Researcher: The target is a putative ATP-dependent zinc protease domain-containing protein from Gammaproteobacteria.

Target sequence: MSNLACVPFKQVATAFALCTALFATGAMANQPQIYGLHEKVSLHELALELPAKLDTGAETASLSAKNIQVFKRDGGEWVRFQLGMKDAEEAQIIEKPLARMSYIKRRADDRKPGDKQLYSARPVIEMDICVGNELKSIEVNLTDRSAFEYPLLIGSSALKEFNAAVSPGVRYSAGQPSCTQTS

Starting nanobody, numbered sequentially like the target: QVQLVESGGGLVQAGDSLRLSCAASGRTFSRFNMGWFRQALGKEREFVAVIYSYRGITYYTDSVKGRFTISRDNAKNTVYLQMNSLKPEDTAVYYCARMVIVLPGYYYDESLYDYWGQGTQVTVSS

Modelled complex:
Amino acid sequence: MSNLACVPFKQVATAFALCTALFATGAMANQPQIYGLHEKVSLHELALELPAKLDTGAETASLSAKNIQVFKRDGGEWVRFQLGMKDAEEAQIIEKPLARMSYIKRRADDRKPGDKQLYSARPVIEMDICVGNELKSIEVNLTDRSAFEYPLLIGSSALKEFNAAVSPGVRYSAGQPSCTQTS
Amino acid sequence: QVQLVESGGGLVQAGDSLRLSCAASGRTFSRFNMGWFRQALGKEREFVAVIYSYRGITYYTDSVKGRFTISRDNAKNTVYLQMNSLKPEDTAVYYCARMVIVLPGYYYDESLYDYWGQGTQVTVSS
């Protein structure tokens, strides 16, 4: 009779230990990174740092750019642009391979009567982005955002790559970007 | 327009140290990556070092790693090249240059630089 009471307790303890181990492993593996609504972001391979808005309401990422030109190099298509900063004076020219063209429907208030162009074309590039110590390759479209406060918008597709959750009550919680080249 | 003026060159002995300076004009110096190149007599100009505006990230050609240090002072609009353990093979005219085109992995390509100094001669005797 005493051995039967010990056996149920041992089985409960075994099940508890297994559940505890699975819970601890699962929590560590699946826990999202908490970011603020705004974070410092490194465009890692360009060695540039920008303030970014993390926007769960947008699907795609967007980088502010001016003087955007698609051209051919080494048998492929490339994009040349300058960062479209709010106070931009003279700026460096950035060149990257073109990943694809994206077509964004224009808003009705951006169209004049008789304007037949319903879509704007935006070049898309791949960009290695560092937030905190997390380095991920994401797609960003290029358009002039110089009228907006944040030159980089990070949308939900990129946030999934970072396993990110966004807290509106927090700003710059990831600190300075600190990725190594090959992290 | 941007002007770059190198200084600090001279004649030194092998094993000596020398510090080059590059004074830049213009109000956007802090936004641009800056490099040093050198040209030995009868040879093509070659990349030596670059310093990025972002956090002072640096790259060097292999032959100078561990001996040369590039640095910048944005308050003075100046780039430096500290050259230690100089060898006769380091004899060249040294040029400061401003990177205008950022092409990942190609910082050594001189075609990415738009403004160049007149150069300063460094001569290392054995």

Modeller: Every structure and outcome here is a model's prediction, unverified by measurement.

Researcher: In the binder's CDR3, Val100 makes a backbone hydrogen bond with target Ile93. Val102 bonds likewise with target Ile93 and Glu95 and touches Gln92. Would you expect V100D with V102L to destabilise the complex?

Modeller: Yes, it is likely destabilised severely, and no reliable binding pose emerges. Aspartate favours extended strands less than valine, so it may upset the backbone pairing, but this mutant cannot separate the two substitutions.

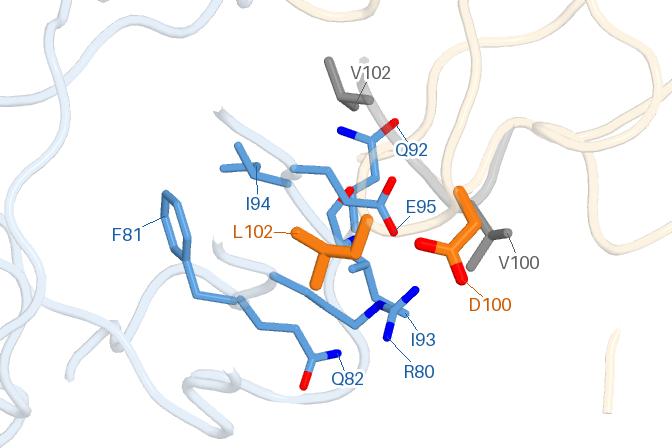
V100D and V102L laid onto the earlier pose near target Gln92 to Glu95, with old side chains gray, new ones orange and target residues blue. Dashes in these pictures mark polar contacts in a single prediction; the text counts only contacts that most of the models share.

Researcher: Between those positions, binder Ile101 rests against target Ile93 and Glu95. Is I101W a better binder than the incumbent, still the starting design?

Modeller: No, it is predicted to be far poorer, again without a trustworthy pose. The site may be particular about shape, leaving no room for an indole ring while the backbones stay paired.

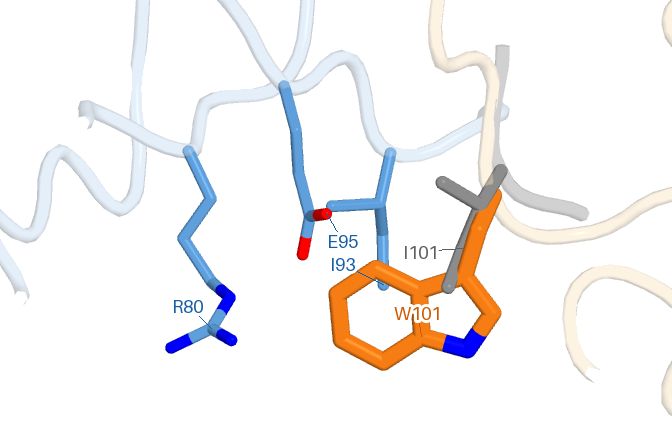
I101W with target Arg80, Ile93 and Glu95.

Researcher: Binder Thr28 in CDR1 hydrogen-bonds to target Glu90, and Tyr54 in CDR2 lies against target Ala47, Leu48 and Glu49. Does T28S with Y54R retain less affinity?

Modeller: Yes, far less is predicted, and the model cannot place the binder with confidence. Serine keeps a hydroxyl, so losing tyrosine's broad ring is the more tempting explanation, though neither substitution is isolated.

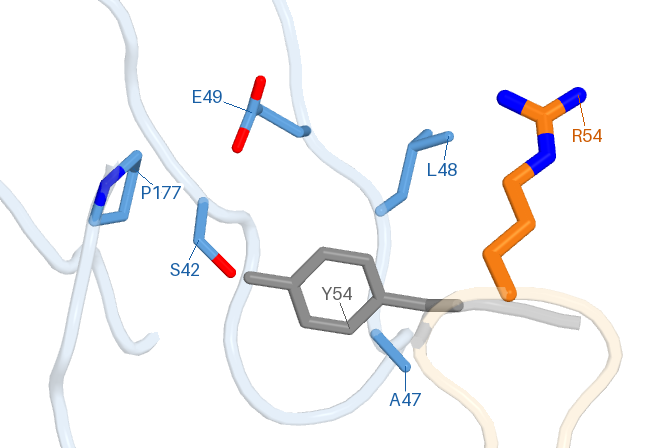
Y54R with target Ser42, Ala47, Leu48, Glu49 and Pro177.

Researcher: Binder Leu103 in CDR3 contacts target Trp78 and Glu95. Is L103I a stronger or weaker binder?

Modeller: Much stronger, by prediction, and it becomes the incumbent. Isoleucine touches the same two residues, so the contacts don't explain the gain. Its branch near the backbone may favour the extended shape of this stretch.

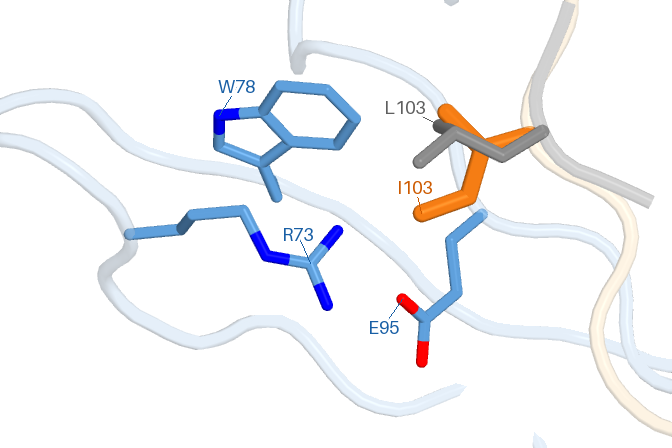
L103I with target Arg73, Trp78 and Glu95.

Researcher: Binder Phe32 in CDR1 covers target Glu90, Ala91 and Gln92, while Val102 touches Gln92 and pairs with the target backbone. Does F32Y with V102A undermine what the incumbent does well?

Modeller: Yes, predicted binding suffers greatly. Tyr32 gains a hydrogen bond to target Glu90 but leaves Ala91, and binder Asn33 loses its backbone hydrogen bond to Gln92. Ala102 keeps valine's contacts with less nonpolar surface. Either a shifted ring or the smaller side chain could be responsible.

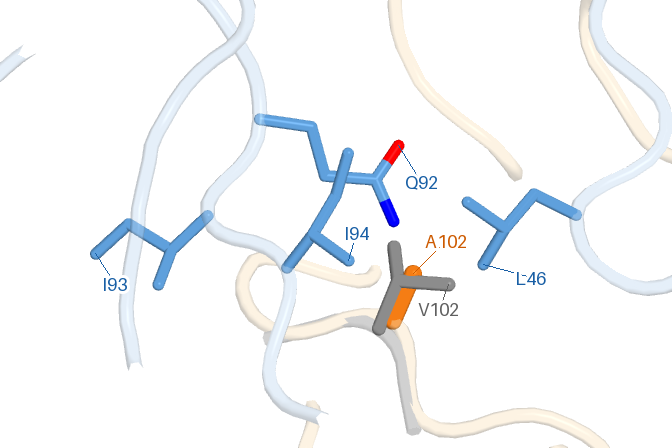
V102A with target Leu46, Gln92, Ile93 and Ile94.

Researcher: Is binding lost with F32M alone, replacing that ring over target Glu90 to Gln92?

Modeller: Yes, binding is expected to decline. Met32 only grazes target Glu90. Binder Met99 gains a backbone hydrogen bond to target Gln92, but Asn33 loses its own. Hydrophobicity alone seems insufficient here, and the flat ring probably helps position its neighbour.

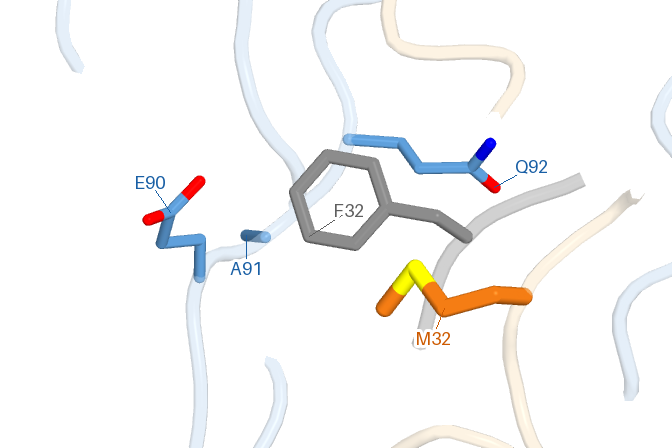
F32M with target Glu90, Ala91 and Gln92.

Researcher: In the incumbent, binder Arg55 in CDR2 hydrogen-bonds to the backbone of target Pro177, and Val102 still touches Gln92 and pairs with Ile93 and Glu95. Would you expect R55M with V102L to destabilise the complex?

Modeller: No, it is likely stabilised, and both substitutions are carried forward. Met55 nestles against target Ala47 and Leu48 and forms a backbone hydrogen bond with Ala47. Leu102 keeps valine's contacts and also reaches target Leu46. Binder Tyr54 gives up Ala47 and Pro104 gives up Leu46, but the new side chains plausibly cover this nonpolar patch better.

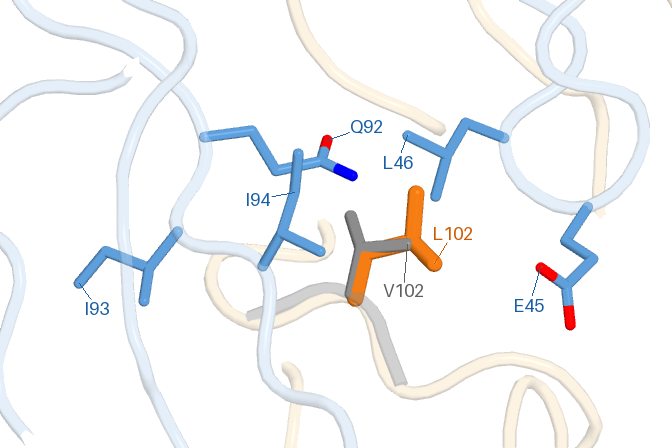
V102L with target Glu45, Leu46, Gln92, Ile93 and Ile94.

Researcher: Binder Arg31 now forms a salt bridge with target Asp87, next to Phe32 on target Glu90 to Gln92. Is R31F with F32L a better binder than the incumbent?

Modeller: No, it is modelled as poorer. Neither new side chain holds a lasting contact. The salt bridges from binder Arg27 to target Glu89 and binder Arg98 to target Glu90 also disappear, and Asn33 trades its backbone hydrogen bond to Gln92 for a different one. This acidic loop probably needs both positive charge and the ring at 32.

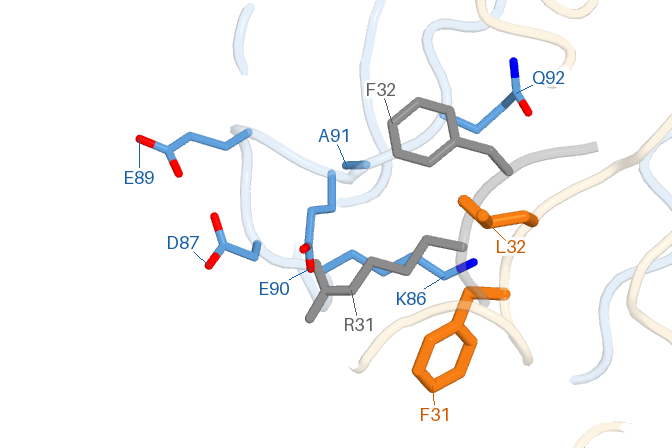
R31F and F32L with target Lys86, Asp87 and Glu89 to Gln92.

Researcher: Binder Tyr52 leans on target Leu46 and Ala47, and Ile101 on target Ile93 and Glu95. Does Y52N with I101L retain less affinity?

Modeller: Yes, it is predicted to retain less. Asn52 still touches Ala47, but hydrogen-bonds to the Leu46 backbone instead of covering that residue. Leu101 keeps isoleucine's partners, and binder Arg27 loses its salt bridge to target Glu89. Reduced nonpolar cover or altered branching at 101 could explain the decline.

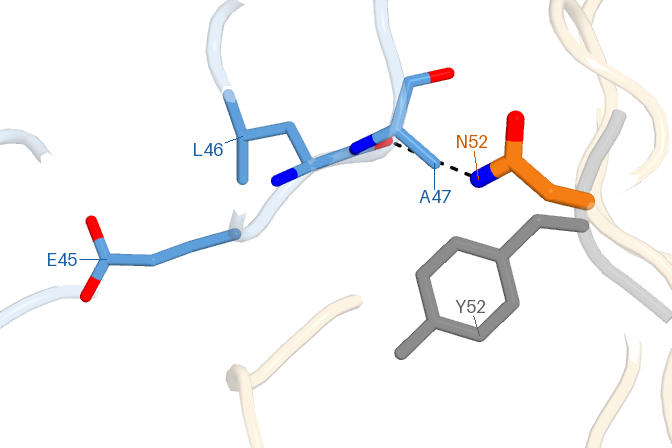
Y52N with target Glu45, Leu46 and Ala47.

Researcher: Binder Phe32 spans target Glu90 to Gln92, and Tyr54 now touches target Leu48. Is F32G with Y54H stronger or weaker?

Modeller: Much weaker, in the prediction. His54 keeps the Leu48 contact, but Gly32 makes no stable one. Binder Arg27 and Arg31 lose their salt bridges, and Asn33 its backbone bond to target Gln92. That suggests CDR1 loosens without the ring, although histidine may contribute.

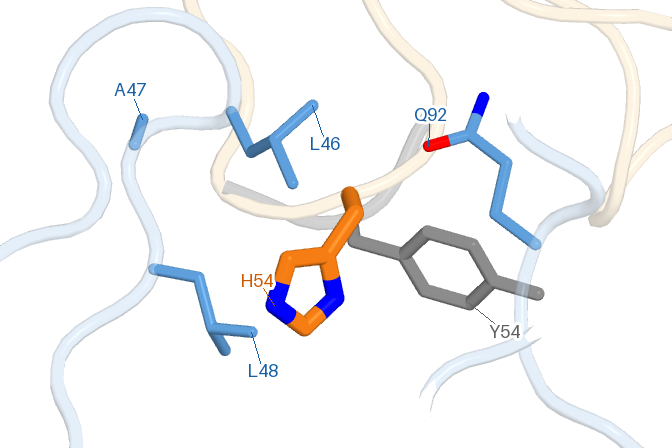
Y54H, with the old binder laid onto the new pose, near target Leu46, Ala47, Leu48 and Gln92.

Researcher: Binder Tyr59 hydrogen-bonds to target Gln181, and Met99 just brushes target Gln92. Does Y59L with M99F undermine the incumbent's strengths?

Modeller: Yes, the computed setback is large. Leu59 loses that bond and scarcely reaches target Ser183. Phe99 gains a backbone hydrogen bond to Gln92, but the salt bridges of binder Arg27 and Arg31 vanish, as does Met55's backbone bond to target Ala47. Losses across two loops suggest the binder sits differently, with either substitution a possible cause.

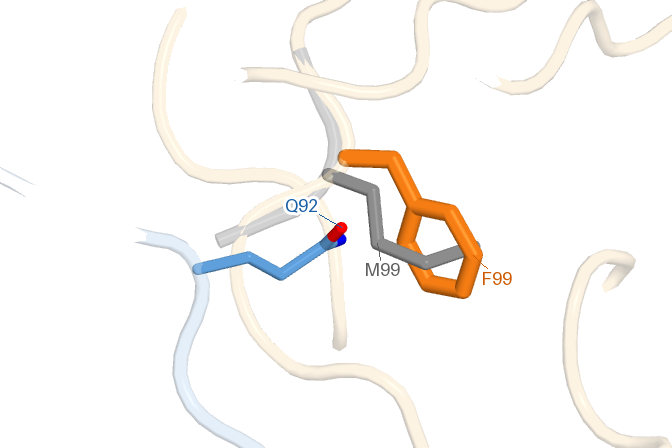
M99F with target Gln92.

Researcher: Binder Leu102 touches target Leu46 and Gln92 and pairs with Ile93 and Glu95. Is binding lost with the reversion L102V?

Modeller: Yes, predicted binding declines. Valine preserves the backbone pairing and the Gln92 contact but falls short of Leu46, and a new backbone hydrogen bond between binder Arg31 and target Gln92 doesn't compensate. This isolates a benefit of leucine, probably its reach, and points to V100D as the main problem in the first mutant.

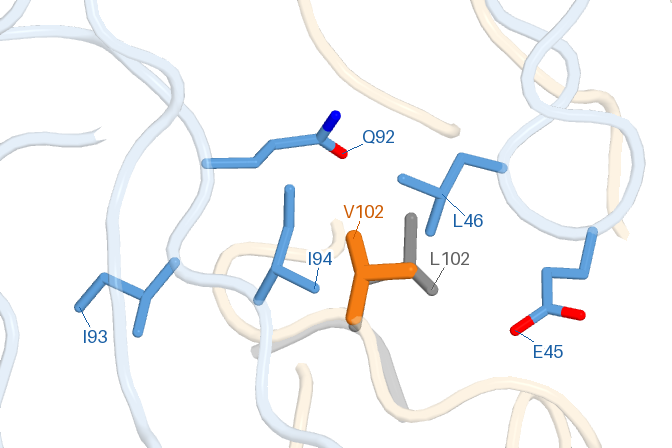
L102V with target Glu45, Leu46, Gln92, Ile93 and Ile94.

Researcher: Binder Val100 meets target Ile93 through the backbone, and Tyr106 has no persistent target contact. Would you expect V100L with Y106R to destabilise the complex?

Modeller: No, it is likely stabilised, and this mutant becomes the incumbent. Leu100 keeps the backbone bond and adds side-chain contact with Ile93, a plausible source of the gain. Arg106 sits near target Arg73, where like charges should repel, so it may simply be tolerated. Their separate effects are unknown.

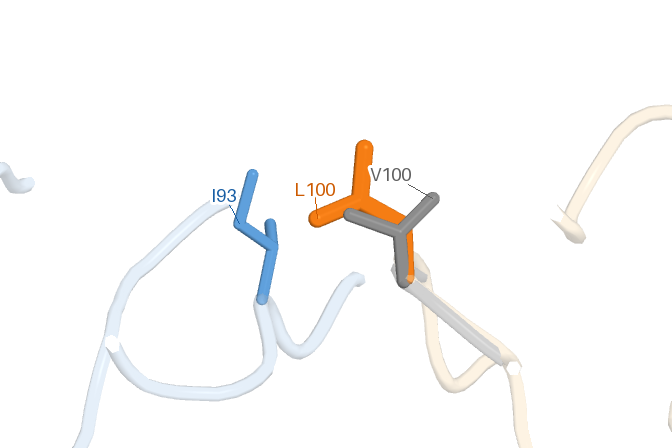
V100L with target Ile93.

Researcher: Binder Tyr52 still covers target Leu46 and Ala47, and Ile101 now touches target Glu95. Is Y52E with I101K a better binder than the incumbent?

Modeller: No, it is expected to be far poorer. Lys101 makes a salt bridge with Glu95 but approaches target Arg73, while Glu52 lands near target Glu49. Binder Arg31, Tyr54 and Met55 also lose contacts. Two like-charge encounters and the loss of nonpolar cover probably outweigh the new bridge.

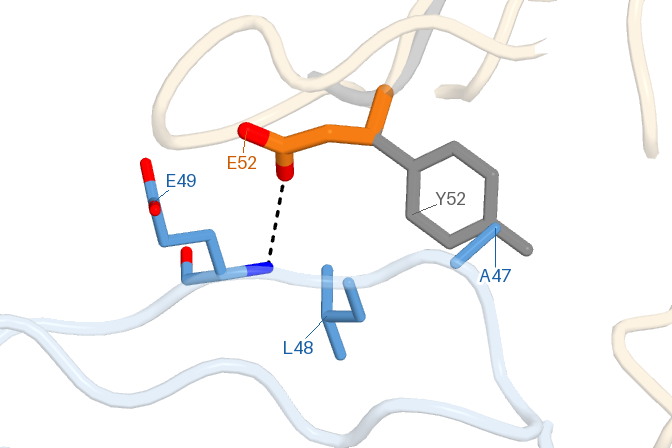
Y52E, with the old binder laid onto the new pose, near target Ala47, Leu48 and Glu49.

Researcher: Binder Arg98 forms a salt bridge with target Glu90, and Pro104 sits against target Glu45 and Lys96. Does R98N with P104Q retain less affinity?

Modeller: Yes, the model predicts less. Asn98 has no lasting contact, and Gln104 keeps only Glu45. Binder Arg27 switches from target Glu89 to Glu90, Thr28 leaves Glu89, and Met55 loses its backbone bond to target Ala47. Both the missing charge and the loss of proline's rigidity could matter.

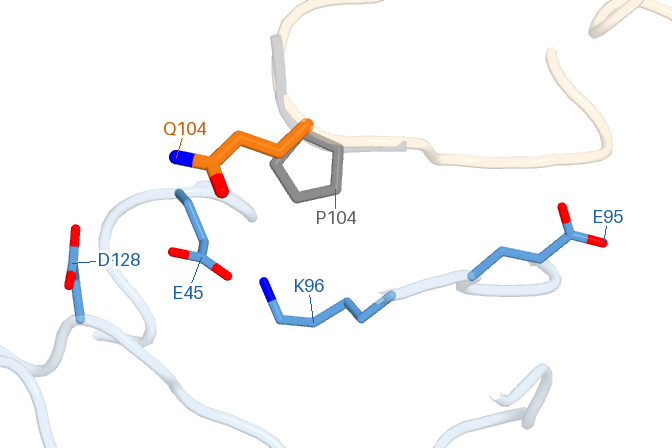
P104Q with target Glu45, Glu95, Lys96 and Asp128.

Researcher: Which design is best overall?

Modeller: The one carrying R55M, V100L, V102L, L103I and Y106R. It has a confidently modelled interface and is predicted to bind far better than the start.

Final sequence: QVQLVESGGGLVQAGDSLRLSCAASGRTFSRFNMGWFRQALGKEREFVAVIYSYMGITYYTDSVKGRFTISRDNAKNTVYLQMNSLKPEDTAVYYCARMLILIPGRYYDESLYDYWGQGTQVTVSS

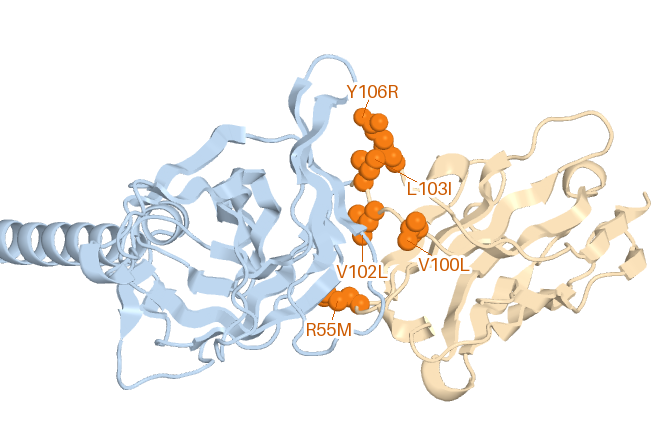
The whole final complex, with the target pale blue, the binder pale orange and side chains that differ from the start as orange spheres.

Researcher: What does this target want from a binder?

Modeller: The predictions favour a nonpolar CDR3 stretch whose backbone pairs with target Ile93 and Glu95. That means leucine at 102 to reach target Leu46, isoleucine at 101, isoleucine at 103 against target Trp78, and probably leucine at 100 and proline at 104.

At the target's acidic loop, they favour binder Arg27, Arg31 and Arg98 facing Glu89, Asp87 and Glu90 respectively, with Phe32 lying over Glu90 to Gln92. Over target Leu46 to Leu48, they favour the broad or nonpolar side chains of binder Tyr52, Tyr54 and Met55, though that evidence comes from paired substitutions.

They disfavour replacing Phe32, putting tryptophan at 101, and introducing charge at 52, 54, 100 or 101, the last again judged from pairs. A new hydrogen bond or salt bridge is unlikely to pay off if it costs the surrounding fit.